The target is a ketosteroid isomerase from Actinomycetes.

Target sequence: MTARTTPTVRGTAHTGGRRTSAGCAAVGERTIHGVTHREFTKLPELYAEDAVVEHPFAPVGSPERLLRGRDELREHFSRVLTRGLDMRAEDLLVHETADPEVIIAEFNYRGRVAATAEPIEIACVFVIRLRDGRIVSSRDHAHRAASPPGSC

Starting nanobody, numbered sequentially along the chain: QVQLVESGGGLVQAGGSLRLSCAASGFTSNNYGMWWYRQAPGKEREWVAAINIGTGGTWYADSVKGRFTISRDNAKNTVYLQMNSLKPEDTAVYYCNVDELLGNGYGRYYWGQGTQVTVSA

In silico complex, binder last:
Amino acid sequence: MTARTTPTVRGTAHTGGRRTSAGCAAVGERTIHGVTHREFTKLPELYAEDAVVEHPFAPVGSPERLLRGRDELREHFSRVLTRGLDMRAEDLLVHETADPEVIIAEFNYRGRVAATAEPIEIACVFVIRLRDGRIVSSRDHAHRAASPPGSC
Amino acid sequence: QVQLVESGGGLVQAGGSLRLSCAASGFTSNNYGMWWYRQAPGKEREWVAAINIGTGGTWYADSVKGRFTISRDNAKNTVYLQMNSLKPEDTAVYYCNVDELLGNGYGRYYWGQGTQVTVSA
């Protein structure tokens, strides 16, 4: 069996104090930015057919807590679109790890609920495993900051 | 408390039409999605159509585009699925589902009891 990974097993030296495997970081970035855009039909293609995505902070019993396979991901991304959230990923920082297949992304989704203009901010840490240019697993830790008292 | 009541299922010949209704109550906001799903015997549940109550946006599965129309009457808190040009393969239990956006950013899902649609050849 031939081991096949992205072209770079470890990140090379780069400017700005950030290290990336170019292929892994790029896939991670496309996924993170694409969740909030109308490209939901293409997002499942970033995942392996049998990929596993967890949302560890989702309520127990939520169908979002564990998603198996590209078909469940396609449904999930469609649901995200139907929620009417107008937000962008900001403050993205991608970390390489000692395992060349694993990256950790820190970022925030910020924006508004489209129907009400209510502000929304979700702090995120995603732990993503990639193989052959596709996400094979991801643990998407996401937490929405509580609104201050007196806001609607 | 959120409650979902489906109605409008029945027996119809191929080429016929039915309109399903899902009456919803207990919601405190207008920012949620309403979904129609269906499940035929021995098959996995599949998505059919969705609408965002607040924005009015609609989405359809490829298998029903052009034949089914989802719509809303917000005064009655009711969503409809107009099903035209029905085929035997549309035979299934049809479920209403609400995807309510929670304050924590996740969805909370509510399911109706389902209504049977049977399309005879």

All structures and changes in binding described here come from prediction, not measurement.

## L101V

The first mutation, L101V in the nanobody's CDR3, is predicted to be helpful. Leucine packs against the target's L85, while the shorter valine touches both L85 and R83. The loop's other contacts change too: its L102 meets target P59, and its N104 packs on H143 and hydrogen-bonds to the F57 backbone, although G103 loses a hydrogen bond to R144. Valine may let the loop settle better. This mutant becomes the parent.

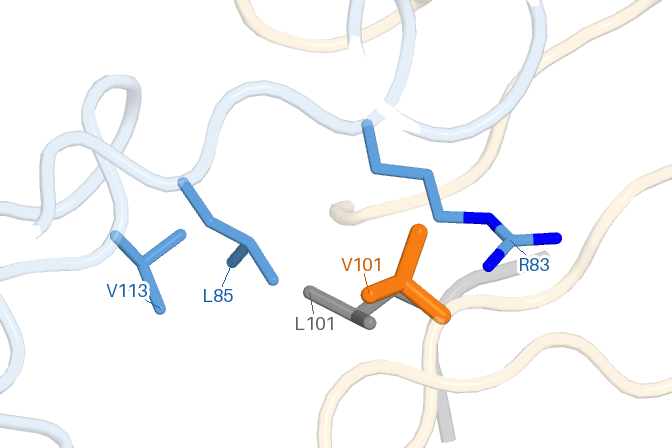
L101V beside target R83, L85 and V113, with the old side chain gray, the new one orange and target residues blue. Only one of the repeated predictions is pictured each time, with dashes for its possible hydrogen bonds; the text counts only contacts that most of the models share.

## G103P

G103P, also in CDR3, is predicted to be harmful. Glycine only grazes the target's I120, I122 and R144. With proline, the backbone hydrogen-bonds to R144, but the neighboring N104 loses both contacts it had just gained. Proline's rigidity may force a less suitable loop shape.

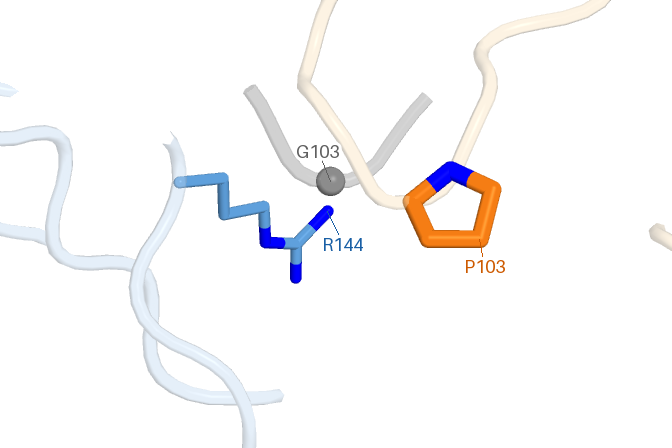
G103P with target R144.

## N52P

In CDR2, N52P is predicted to be very harmful. The asparagine hydrogen-bonds to the backbone of target T82, and the mutant cannot be placed reliably on the target. Proline lacks the amide needed for that bond and may also distort the loop.

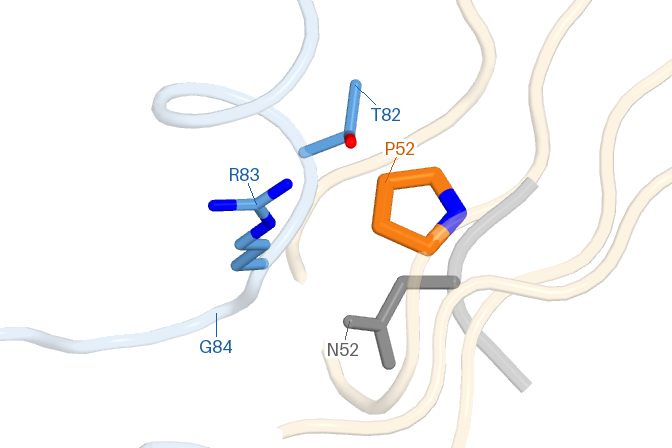
N52P laid onto the parent's pose, near target T82, R83 and G84.

## W35T

The prediction for W35T, at the end of CDR1, is that it is very harmful. Tryptophan spreads across S78, R79 and T82 on a target helix, whereas threonine only brushes T82. The nanobody's Y37 also loses its hydrogen bond to E75, and its D99 a salt bridge to R79. New framework contacts do not compensate, suggesting that the large ring anchors this region.

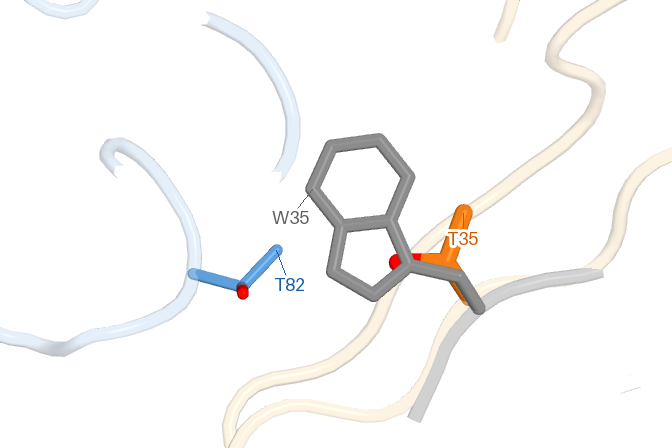
W35T near target T82, with the parent laid onto the mutant's pose.

## G103I

G103I is predicted to be harmful. Like proline, isoleucine gains a backbone hydrogen bond to target R144, while the nanobody's N104 lets go of F57 and H143. Two different side chains make the same unfavorable trade, so this stretch of CDR3 probably relies on glycine's backbone freedom.

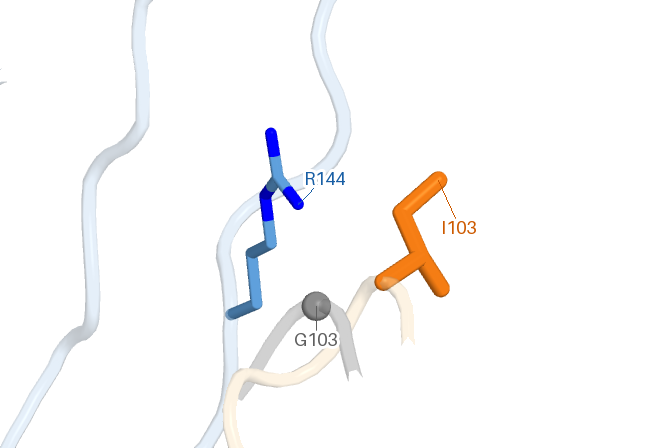
G103I with target R144.

## Y106R

Further along CDR3, Y106R is predicted to be harmful. Tyrosine nestles among the target's H55, F57, A58, E64 and A142 and hydrogen-bonds to the D140 backbone. Arginine instead lies against P59 and R144, and the nanobody shifts on the target. Losing the ring's packing and placing a positive charge beside R144 probably both contribute.

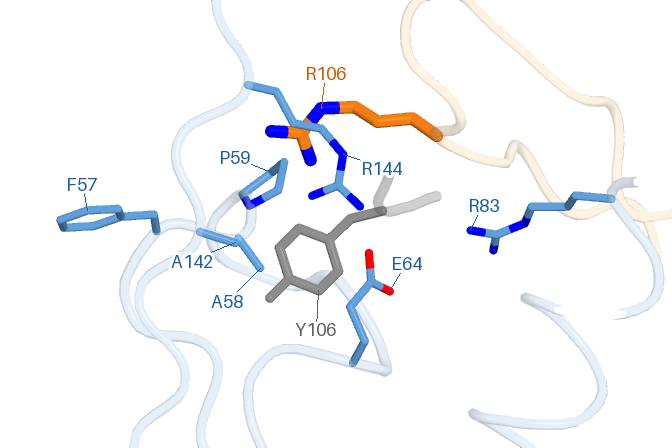
Y106R among target F57, A58, P59, E64, R83, A142 and R144.

## Y106S

Y106S is predicted to be very harmful, and no dependable pose emerges. Serine keeps a hydroxyl but is far too short to fill the space tyrosine occupies by the target's H55, F57 and A58. The ring appears to be a major anchor.

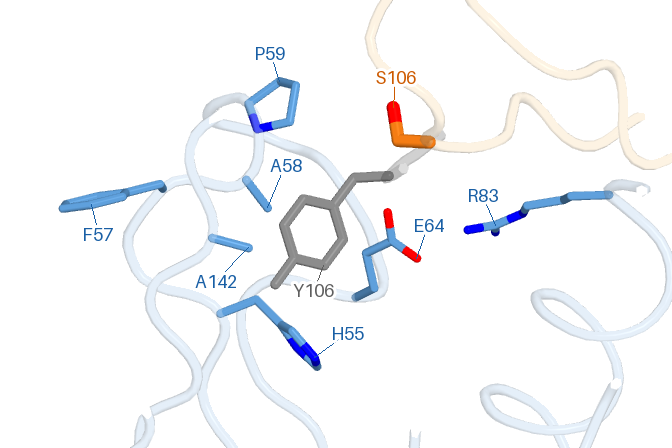
Y106S with target H55, F57, A58, P59, E64, R83 and A142.

## T55A

The CDR2 mutation T55A is predicted to be very harmful. Both threonine and alanine pack against target A115, so the local contacts do not explain the size of the effect. Elsewhere, the nanobody's N31, V101 and L102 lose their packing on V113, L85 and P59, respectively, hinting that threonine helps seat the other loops.

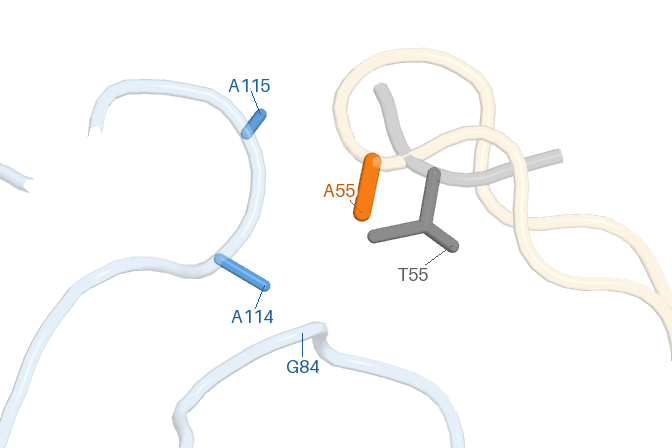
T55A beside target G84, A114 and A115.

## G54V

Next door, G54V is also predicted to be very harmful. Valine packs against target A115, which glycine hardly reaches, but the nanobody's N31 and V101 lose their packing and its N104 loses the bond to F57. The added bulk may push the nanobody out of place or strain the CDR2 turn.

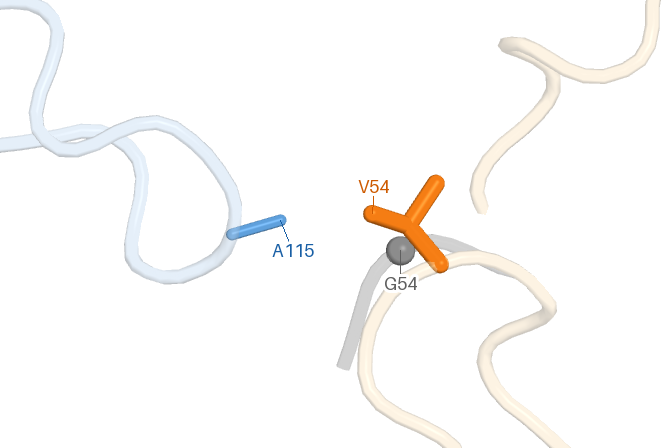
G54V with target A115.

## Y109F

Y109F, in CDR3, is predicted to be helpful. Tyrosine packs on the target's P63 and R79 and hydrogen-bonds to R79 and R83. Phenylalanine gives up those bonds, keeps the packing and adds contact with E64. A hydroxyl must shed water to enter an interface, and here its bonds may not repay that cost. The mutant, which also carries L101V, is the new parent.

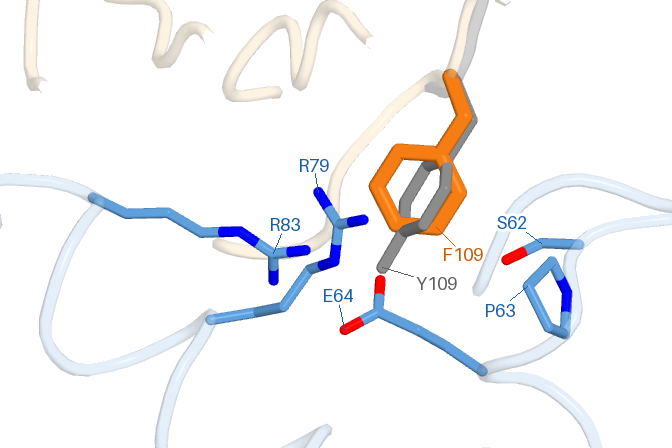
Y109F among target S62, P63, E64, R79 and R83.

## G33A

In CDR1, G33A is predicted to be helpful. Glycine has no consistent contact with the target, while alanine lightly touches T82, and the nanobody's T55 gains packing on A114. The methyl group may fill a small gap or steady the backbone. G33A joins the parent.

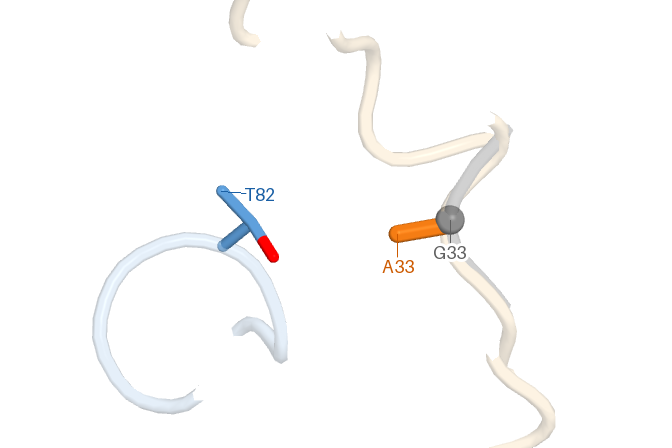
G33A beside target T82.

## Y106F

Y106F is predicted to be harmless, leaving binding about the same. In the current parent, tyrosine packs on target H55, F57, A58 and A142. Phenylalanine keeps all four and also touches E64 and H76. The ring therefore seems to matter much more than the hydroxyl. With no clear gain, the parent keeps its tyrosine.

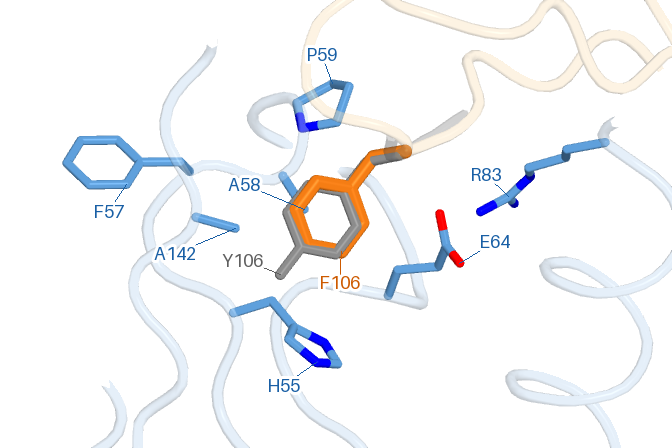
Y106F with target H55, F57, A58, P59, E64, R83 and A142.

## Y106W

Y106W is predicted to be harmful. Tryptophan reaches the target's P59, E64 and H76 but gives up tyrosine's contacts with F57 and A142. The nanobody's V101 and L102 lose packing, and its N104 loses the bond to F57. Taken together, the mutants at this position suggest a site sized for one six-membered ring.

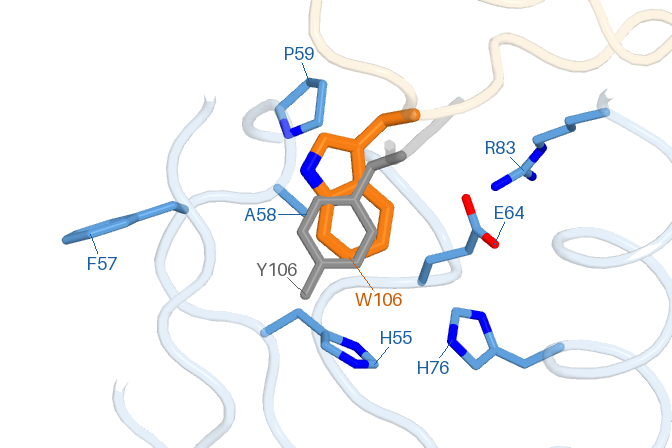
Y106W among target H55, F57, A58, P59, E64, H76 and R83.

## N31W

Back in CDR1, N31W is predicted to be harmful. Asparagine skims the target's R83, L85 and V113. Tryptophan packs on V113 and hydrogen-bonds to the R83 backbone, while the nanobody's N104 loses contact with H143. These changes do not clearly explain the result, and they show that added contacts need not improve a design.

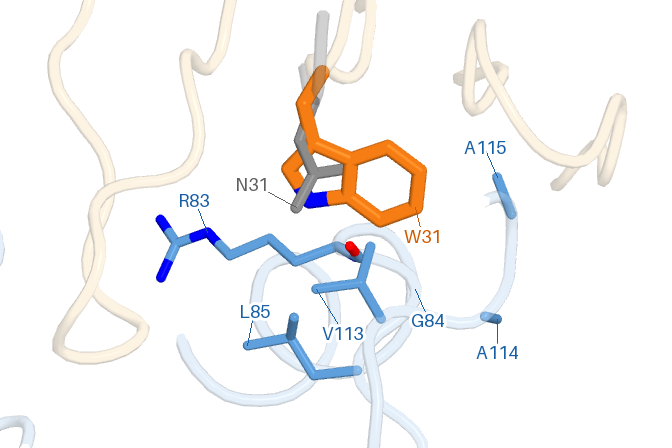
N31W near target R83, G84, L85, V113, A114 and A115.

## D99I

D99I, in CDR3, is predicted to be very harmful. Aspartate forms salt bridges with the target's R79 and R83, and with isoleucine no trustworthy pose is found. A hydrophobic side chain cannot balance these two positive charges, which is the likely cause.

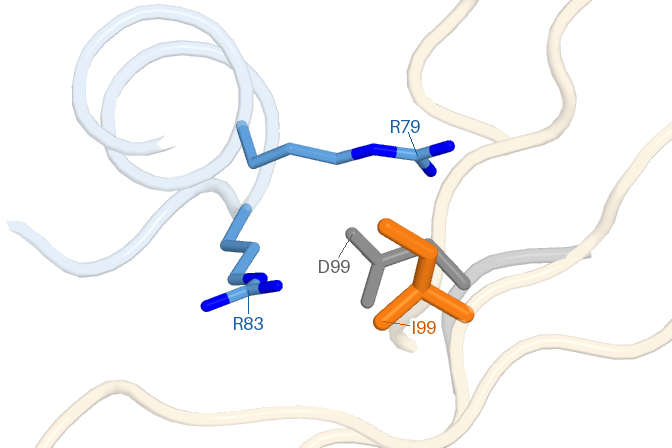
D99I laid onto the parent's pose, beside target R79 and R83.

## What the target wants

The best design combines L101V, Y109F and G33A, and is predicted to bind far better than the starting nanobody.

Final sequence: QVQLVESGGGLVQAGGSLRLSCAASGFTSNNYAMWWYRQAPGKEREWVAAINIGTGGTWYADSVKGRFTISRDNAKNTVYLQMNSLKPEDTAVYYCNVDEVLGNGYGRFYWGQGTQVTVSA

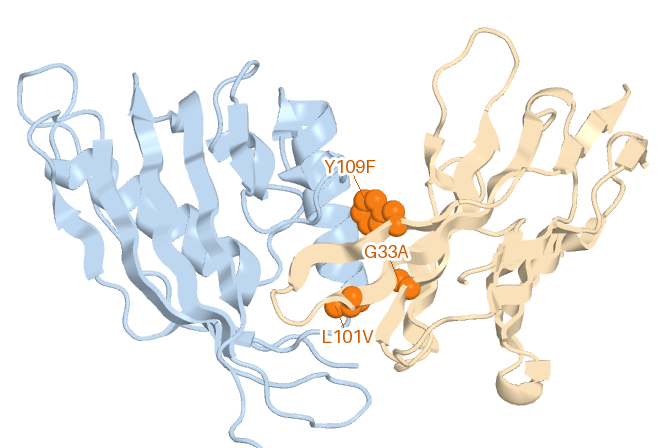
The whole final complex, with the target pale blue, the nanobody pale orange and side chains that differ from the start as orange spheres.

The predictions favor a binder that grips the target's helix from E75 to R83. On the nanobody, this calls for a large ring at W35, a negative charge at D99 facing the two arginines, and a hydrogen bond from N52 to the T82 backbone. Its Y37, W59 and N97 also contact this helix, though none was mutated.

The second anchor is tyrosine or phenylalanine at nanobody position 106, against target H55, F57, A58 and A142. Around these anchors, the predictions prefer valine at 101, phenylalanine at 109, alanine at 33 and threonine at 55.

They argue against replacing the nanobody's glycines at 54 and 103 with bulky or rigid residues, and against proline at 52, tryptophan at 31, a hydrophobic residue at 99, or a small, positive or oversized side chain at 106. In several mutants, a new contact comes at the expense of others, so the predictions favor modest changes that preserve the fit of all three loops.